The starting design is a minibinder of 86 residues, set against the flagellar protein FliJ from an unclassified member of the Paracoccaceae; the sequence used may be one domain of it.

Target sequence: MHKLKELKKYNLLQVKEKLKRQKSINELSQIQADEAKCQTINRELDRLLSENHALIEEIGVQSFVSNRRLMQKMFDQKEVISNRLEFLDNEKLAVLAEVKKSNARDEIVERKKNKVKKQVRETLFKKQDENLGVTKRGQ

Starting design: DDDDDDDDDRRRRRRRRRRRRRRWSDATGPVDDILLNALRALREALKAARKAGSGDARRRLIAIITPQMRRLRRFLQRNISADERV

Computed backbone of the complex, before any changes:
């Protein structure tokens, strides 16, 4: 039956799509882990800057020079982590878009598969009716 | 299909290698340096504070920088598997 082979082809397409989607989900998991690590580092840099800024109000000019150099180096690192977080967010959005496209393709194949399943069922009922009619006549 | 011997395995390894290089250049390389650079900066500030003689400002600088260094060292130990190269 050509319709049964068509149904098997749709099933294979969905298996291939599920495998591709699983790889994207694994990639998303890794991006989210990296993002969480970067967010933790970013919060720690914010805490360090806040703690040292509060101390500036209590320290004389001589102590301020060394603390100012420290804060500048931390601000430089803060900029680096901010750029990294922007990159990870963009990568996350790209992977999510791939998953969304994969889901949309899967929905289309599922609708086509259901149409073929209905056609196969109708053909089997028609073949059964023909066999029963031949059996009644030949009896 | 079962024709996925060395050729299919090479394709998967090439894709993983490209993704790792992209992440290392954009995500992981500077991230590792961030923690190390911050720790180095704290060490330099601590050395400067200890050389500043005596006084309340010296004690306050040491008291705030010491726990900051401890927290960063813990992050390095938990979140970076590579050896510390400060």
């Amino acid at each position: 039956m050509h319709k049964l082979k068509e149904l098997k082809k749709y099933n294979l397409l969905q298996v291939k799509e599920k495998l591709k989607r699983q790889k994207s989900i694994n990639e998303l998991s890794q991006i989210q882990a990296d993002e969480a690590k970067c967010q933790t580092i970013n919060r720690e840099l914010d805490r360090l800057l806040s703690e040292n800024h509060a101390l500036i109000e209590e320290i004389g000019v001589q102590s301020f020079v060394s603390n100012r150099r420290l804060m500048q180096k931390m601000f430089d690192q803060k900029e680096v982590i901010s750029n990294r977080l922007e990159f990870l967010d963009n990568e996350k959005l790209a992977v999510l878009a791939e998953v969304k496209k994969s889901n949309a393709r899967d929905e289309i194949v599922e609708r086509k598969k259901n149409k073929v399943k209905k056609q196969v069922r109708e053909t089997l009922f028609k073949k059964q009716d023909e066999n029963l009619g031949v059996t009644k006549r030949g009896q | 299909d079962d024709d996925d011997d060395d050729d299919d395995d090479r394709r998967r390894r090439r894709r993983r290698r490209r993704r790792r290089r992209r992440r290392w250049s954009d995500a992981t390389g500077p991230v590792d340096d961030i923690l190390l650079n911050a720790l180095r900066a704290l060490r330099e500030a601590l050395k400067a504070a200890r050389k500043a003689g005596s006084g309340d400002a010296r004690r306050r600088l040491i008291a705030i920088i010491t726990p900051q260094m401890r927290r960063l060292r813990r992050f390095l130990q938990r979140n970076i598997s590579a050896d510390e190269r400060v």

Everything below, poses and rankings alike, is the output of a structure prediction model, and no experiment has checked it.

The binder lies along helical stretches of the target with its helices 2 and 3, while helix 1 makes no steady contact. On helix 2, I34 sits against the target's Q77, V80 and I81, L35 against I41, and L42 against L70 and M74. A41 rests on K73, A45 rests on L70, and E44 forms a salt bridge with K73. On helix 3, L61 and I64 meet L55, Q68 hydrogen-bonds to E51 and N52, R71 bridges E44 and E51, and F75 covers T40. The first incumbent is this design.

### Step 1: D26->S/R71->Q

D26, on binder helix 1, has no steady target contact. R71, on helix 3, forms salt bridges with the target's E44 and E51 and lies against R47, a like charge. The double change is far inferior by the score, so the incumbent stays. The model gives no reliable placement, so new contacts can't be read. Glutamine is polar but uncharged, so the loss of both salt bridges is a likely reason.

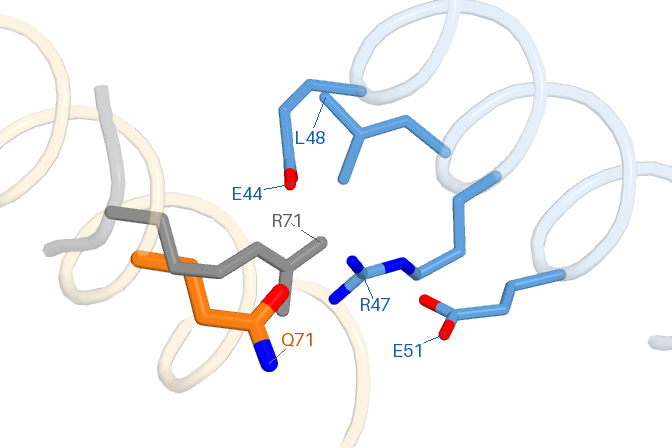
R71->Q on the binder, old side chain in gray and new one in orange, with target residues E44, R47, L48 and E51 in blue. These views use one predicted model apiece and draw its polar contacts as dashes; a bond that most other predictions lack is treated as absent in the text.

### Step 2: R71->Y/F75->N

Both residues are on binder helix 3. R71 bridges the target's E44 and E51, and F75 rests on T40. With both replaced, the design is expected to be a far weaker binder than the incumbent, which is kept. Its pose is too uncertain to show what Y71 or N75 would touch. Tyrosine can't supply the positive charge that the two glutamates meet in R71, which probably matters, but the share of each change is unknown.

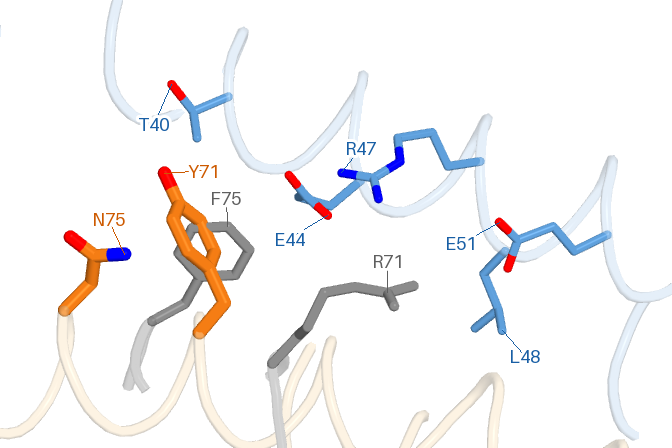
R71->Y and F75->N on the binder, with target residues T40, E44, R47, L48 and E51.

### Step 3: Q68->S/N79->R

Q68, mid-helix 3, touches the target's L48 and hydrogen-bonds to E51 and N52. N79, further along the helix, only just reaches K37. The pair is expected to reduce affinity greatly, and the incumbent holds. Where the variant sits is unclear, so its contacts are too. Serine is much shorter than glutamine and may not reach the same partners; the effect of R79 can't be separated.

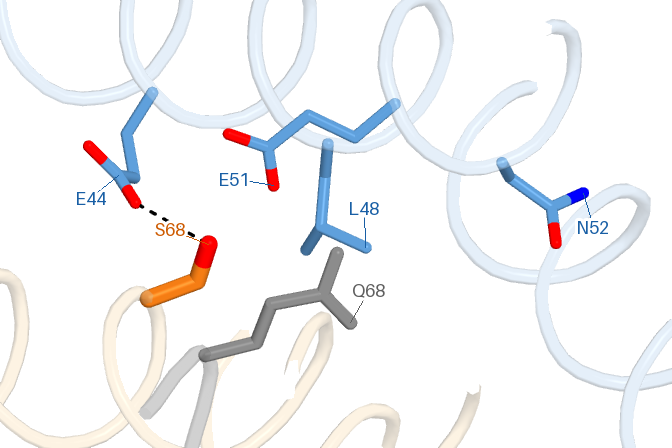
Q68->S on the binder, with target residues E44, L48, E51 and N52.

### Step 4: D26->N/R60->I

D26 touches nothing steadily. R60, near the start of helix 3, lies on the target's E58 and forms a salt bridge with it. By the score this version is level with the incumbent, which is not replaced. N26 is as free of contacts as D26 was, while I60 gives up the salt bridge and rests on I59 instead. An apolar contact may be making up for the lost charge pair.

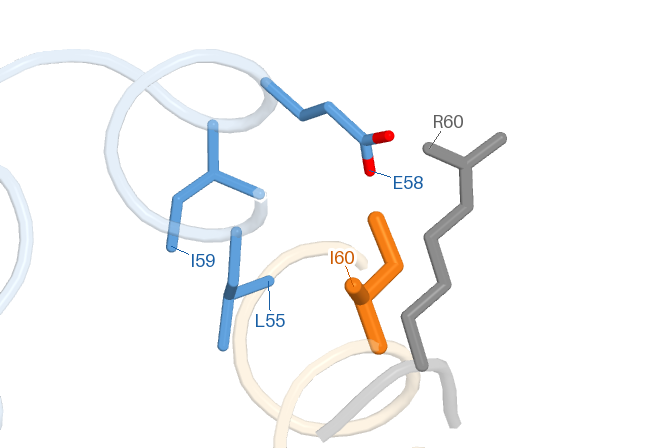
R60->I on the binder, with target residues L55, E58 and I59.

### Step 5: A45->L/A48->V

Two alanines on binder helix 2 change together. A45 rests on the target's L70, and A48 comes only loosely near S66. The result is inferior by the score, and the incumbent remains. No trustworthy pose comes out, so the new contacts are unknown. Both side chains grow, and one inference is that there is little room for extra bulk here.

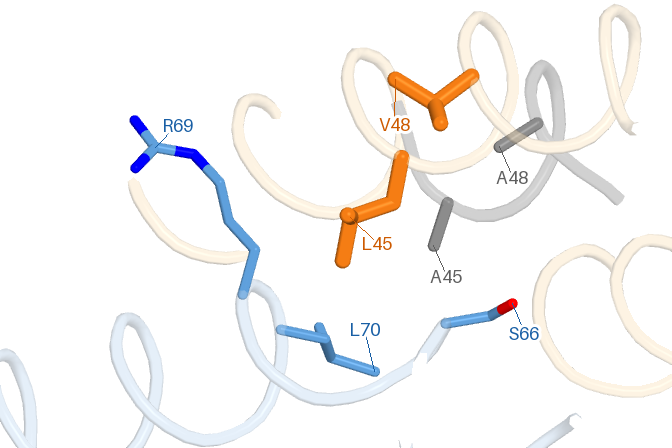
A45->L and A48->V on the binder, with target residues S66, R69 and L70.

### Step 6: G29->D/L61->M

G29, in the loop before helix 2, is only marginally near the target's R84. L61, on helix 3, sits against L55. Together the changes are far superior by the score, and this design becomes the incumbent. D29 now forms salt bridges with the target's K37 and R84, despite the like charge of D34 nearby. M61 keeps L55 and adds F64. Elsewhere, L72 gains L48 and V31 loses R84. A negative charge between two positive ones is a plausible source of the gain, though the two changes are not tested apart.

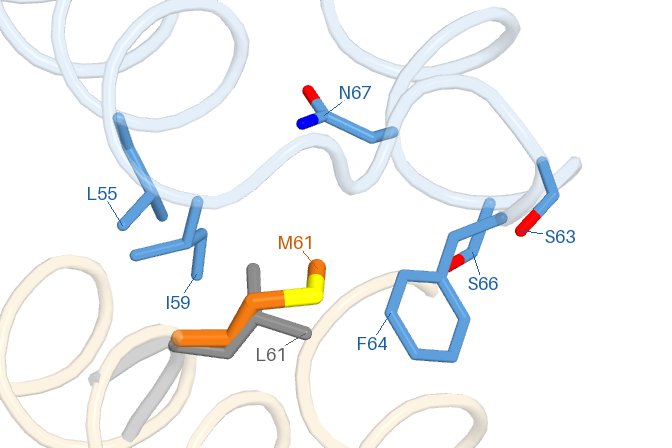
L61->M on the binder, with target residues L55, I59, S63, F64, S66 and N67.

### Step 7: A41->I/R71->Y

A41, on helix 2, rests on the target's K73. R71 still bridges E44 and E51 and now lies against E44 as well as R47. This pair is expected to be a far weaker binder, so the incumbent stands. Its placement is unreliable and shows no usable contacts. Losing the positive charge beside two glutamates is again a likely cause, but the bulkier I41 may contribute.

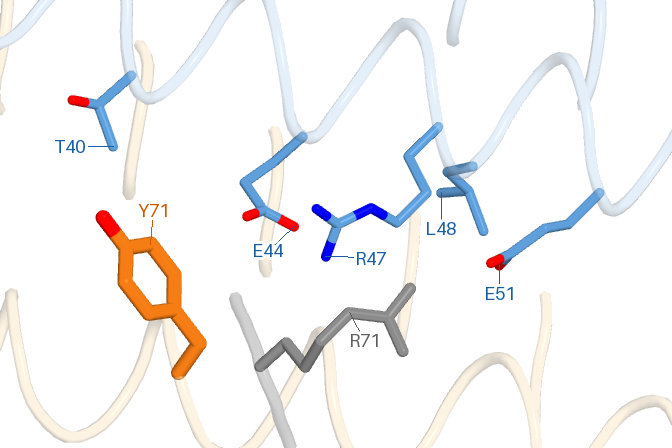
R71->Y on the binder, with target residues T40, E44, R47, L48 and E51.

### Step 8: D29->E/F75->S

D29 holds its salt bridges with the target's K37 and R84. F75, late in helix 3, covers T40, I41 and E44. Changing both is expected to reduce affinity, and the incumbent is retained. The pose shifts, and neither E29 nor S75 keeps a steady contact. Serine is small and polar, so it probably can't replace the broad aromatic surface of F75. Glutamate has the same charge as aspartate, so charge alone doesn't explain the loss at position 29.

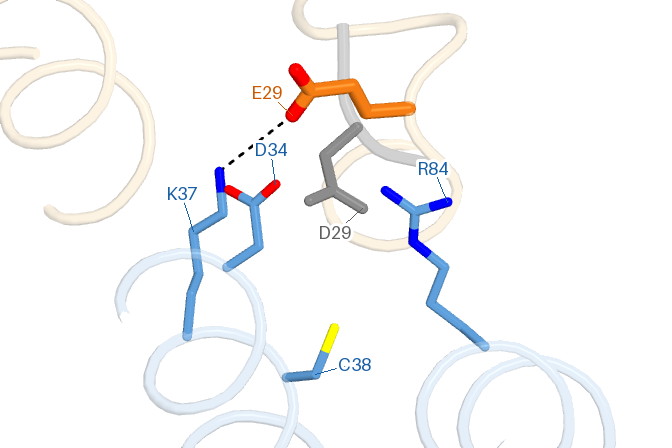
D29->E on the binder, with target residues D34, K37, C38 and R84.

### Step 9: D29->E/R71->G

Here the loop residue D29, bridged to the target's K37 and R84, changes along with R71, bridged to E44 and E51. The outcome is far inferior by the score, and the incumbent carries on. No dependable pose is available for reading new contacts. Glycine has no side chain with which to meet the two glutamates, which is the simplest explanation, although E29 could add to the loss.

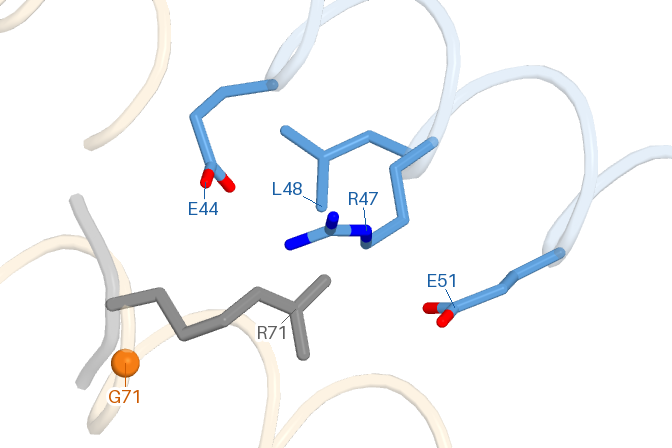
R71->G on the binder, with target residues E44, R47, L48 and E51.

### Step 10: L35->K/A41->E

Both residues are on helix 2. L35 sits against the target's I41, and A41 against K73. With these changes the binder is expected to be much weaker, and the incumbent is unchanged. The model can't place it with confidence. Lysine puts a charge where leucine met an apolar isoleucine, a probable cost. E41 would be opposite in charge to K73, so simple charge matching doesn't account for the result.

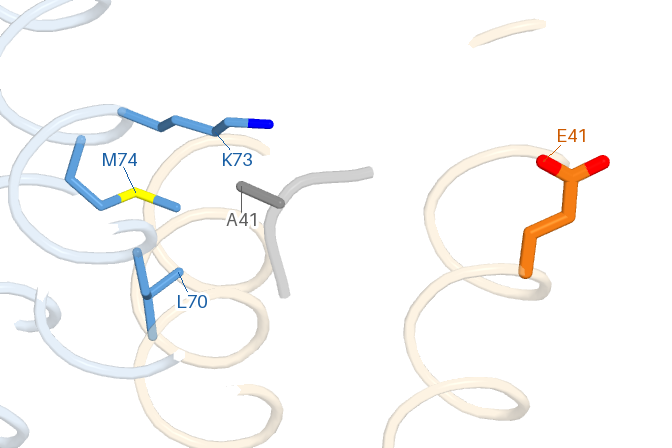
A41->E on the binder, laid onto the earlier design's pose, with target residues L70, K73 and M74.

### Step 11: A38->Q/L42->F

A38 touches the target's M74 from helix 2, and L42, one turn on, touches L70 and M74. The double change is far inferior by the score, leaving the incumbent in place. Here the contacts can be read, in a shifted pose. Q38 keeps M74, while F42 holds L70, gains L48 and loses M74. R60 picks up V61 but loses its salt bridge with E58, and Q68 hydrogen-bonds to the backbone of L48. N37 lets go of Q77, and M61 of L55. The larger phenylalanine may force this rearrangement, but Q38 can't be ruled out.

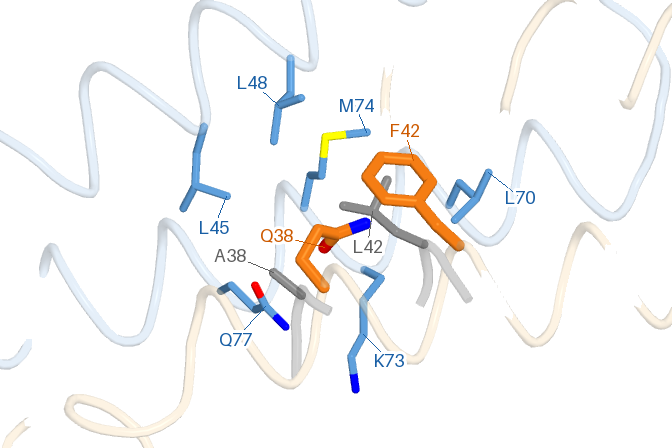
A38->Q and L42->F on the binder, with target residues L45, L48, L70, K73, M74 and Q77.

### Step 12: A38->L/R78->A

A38 again starts from its contact with the target's M74. R78, on helix 3, has no steady target contact. This pair is superior by the score and becomes the incumbent. L38 now reaches L45, M74 and Q77 in a shifted pose, while L42 loses M74. A78 touches nothing steadily, as before. The larger apolar side chain at 38 is the likelier source of the gain, but the effect of losing the charge at 78 isn't isolated.

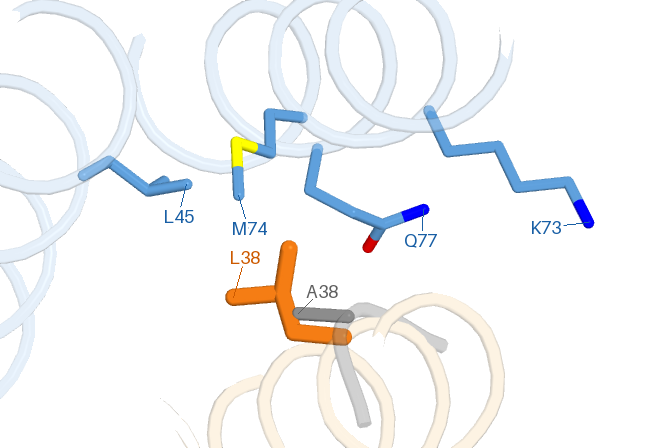
A38->L on the binder, with target residues L45, K73, M74 and Q77.

### Step 13: A52->M/R60->Q

A52, at the far end of helix 2, has no steady contact. R60 forms a salt bridge with the target's E58 and rests on I59. The variant is expected to bind about as well as the incumbent, which is kept. M52 gains S63, and Q60 keeps I59 without the salt bridge. The charge pair with E58 seems to add little, unless M52 is offsetting its loss.

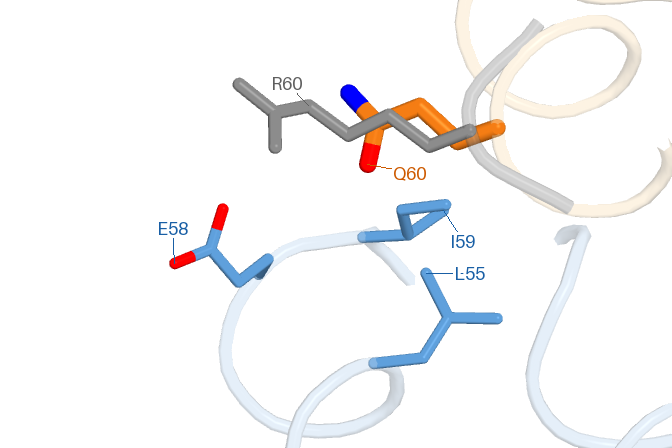
R60->Q on the binder, with target residues L55, E58 and I59.

### Step 14: I34->F/A48->G

I34, on helix 2, lies against the target's Q77, V80 and I81. A48 has only a loose approach to S66. Together the changes are expected to make a weaker binder, and the incumbent stays. F34 keeps V80 and I81 but loses Q77, and G48 is no closer to S66 than A48 was. A52 gains F64, but N37 loses Q77 and E44 its salt bridge with K73. The bulk of phenylalanine may disturb its neighbors, though G48 is not excluded as a cause.

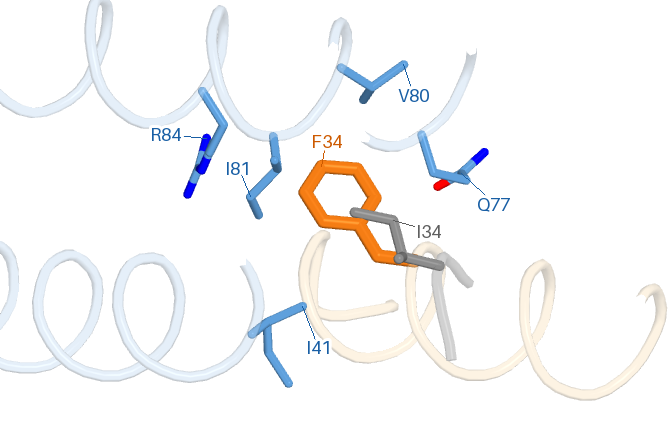
I34->F on the binder, with target residues I41, Q77, V80, I81 and R84.

### Step 15: T28->P/R60->Q

T28, on helix 1, has no steady target contact, while R60 has its salt bridge with E58 and its contact with I59. The score puts this version on a par with the incumbent, which remains. P28 is still without contacts. The pose shifts, and Q60 only grazes L55, E58 and I59. Glutamine can't keep the charge pair, yet the ranking hardly moves, so that pair is probably not essential.

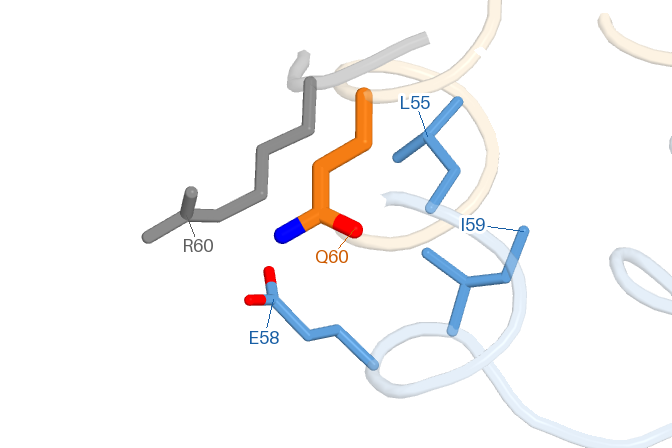
R60->Q on the binder, with target residues L55, E58 and I59.

### Step 16: D29->Q/R71->K

D29 now bridges only the target's K37. R71 bridges E44 and E51 and lies against R47. The two changes are inferior by the score, and the incumbent holds its place. Q29 has no steady contact, and K71 keeps its salt bridge with E44 but not the one with E51. Lysine keeps the positive charge, so the loss probably reflects the salt bridges given up at one or both positions.

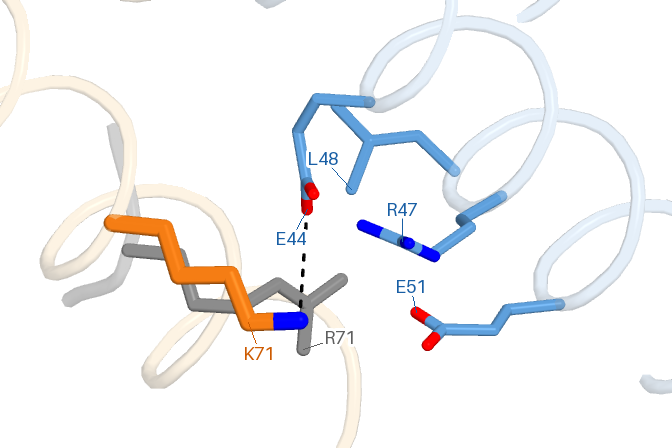
R71->K on the binder, with target residues E44, R47, L48 and E51.

### Step 17: A41->V/A48->V

A41 rests on the target's K73, and A48 is loosely near S66. Changing both to valine is expected to reduce affinity, so the incumbent is not replaced. V41 touches L70 and M74 as well as K73, and V48 now rests on S66. Around them, L42 swaps L70 for M74, E44 gains L70 and A45 loses it, and M61 swaps N67 for I59. These contacts don't clearly explain the lower ranking; added bulk that unsettles the neighbors is one possibility.

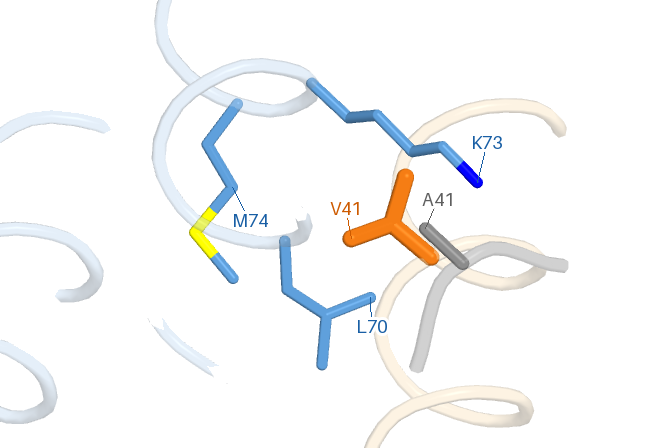
A41->V on the binder, with target residues L70, K73 and M74.

### The best design and what this target wants

The best design is the one from step 12, which carries G29->D, A38->L, L61->M and R78->A. It is far superior to the starting design by the score.

Final design: DDDDDDDDDRRRRRRRRRRRRRRWSDATDPVDDILLNLLRALREALKAARKAGSGDARRRMIAIITPQMRRLRRFLQANISADERV

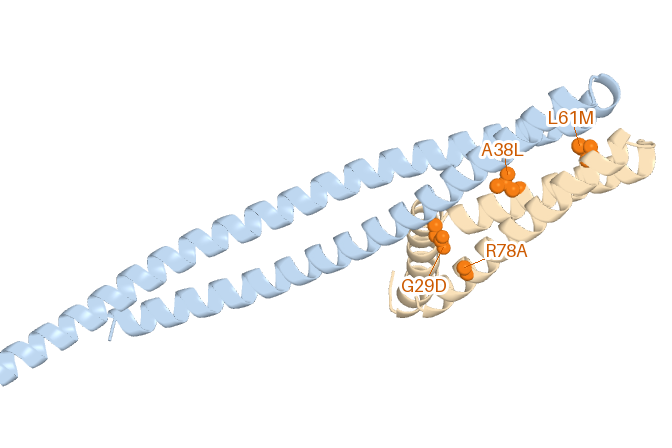
The whole final complex, target in pale blue and binder in pale orange, with the side chains that differ from the start as orange spheres.

The predictions favor a binder that matches charge at the edges of the interface and fills the space between with well-sized apolar side chains. Position 71 is the most consistent case. Arginine there faces the target's E44 and E51, and glutamine, tyrosine, glycine and even lysine all rank lower, though always alongside another change. Position 29 favors aspartate near K37; glutamate and glutamine rank lower, also only in pairs.

Along helix 2, the predictions favor leucine at 38, against L45, M74 and Q77, and isoleucine at 34, against Q77, V80 and I81. They also favor apolar leucines at 35 and 42. Small alanines seem to suit 41, 45 and 48, since every set of changes that enlarges them ranks lower. On helix 3, methionine at 61 and phenylalanine at 75 supply apolar surface, and glutamine at 68 hydrogen-bonds to E51 and N52. Position 60 is forgiving: isoleucine and glutamine both rank level with arginine.

What to avoid, on these predictions, is removing the positive charge at 71, putting a charge at 35, replacing the aromatic at 75 with a small polar residue, or adding bulk to the helix 2 alanines other than 38. Most of these lessons rest on paired changes, so single changes would be the way to firm them up.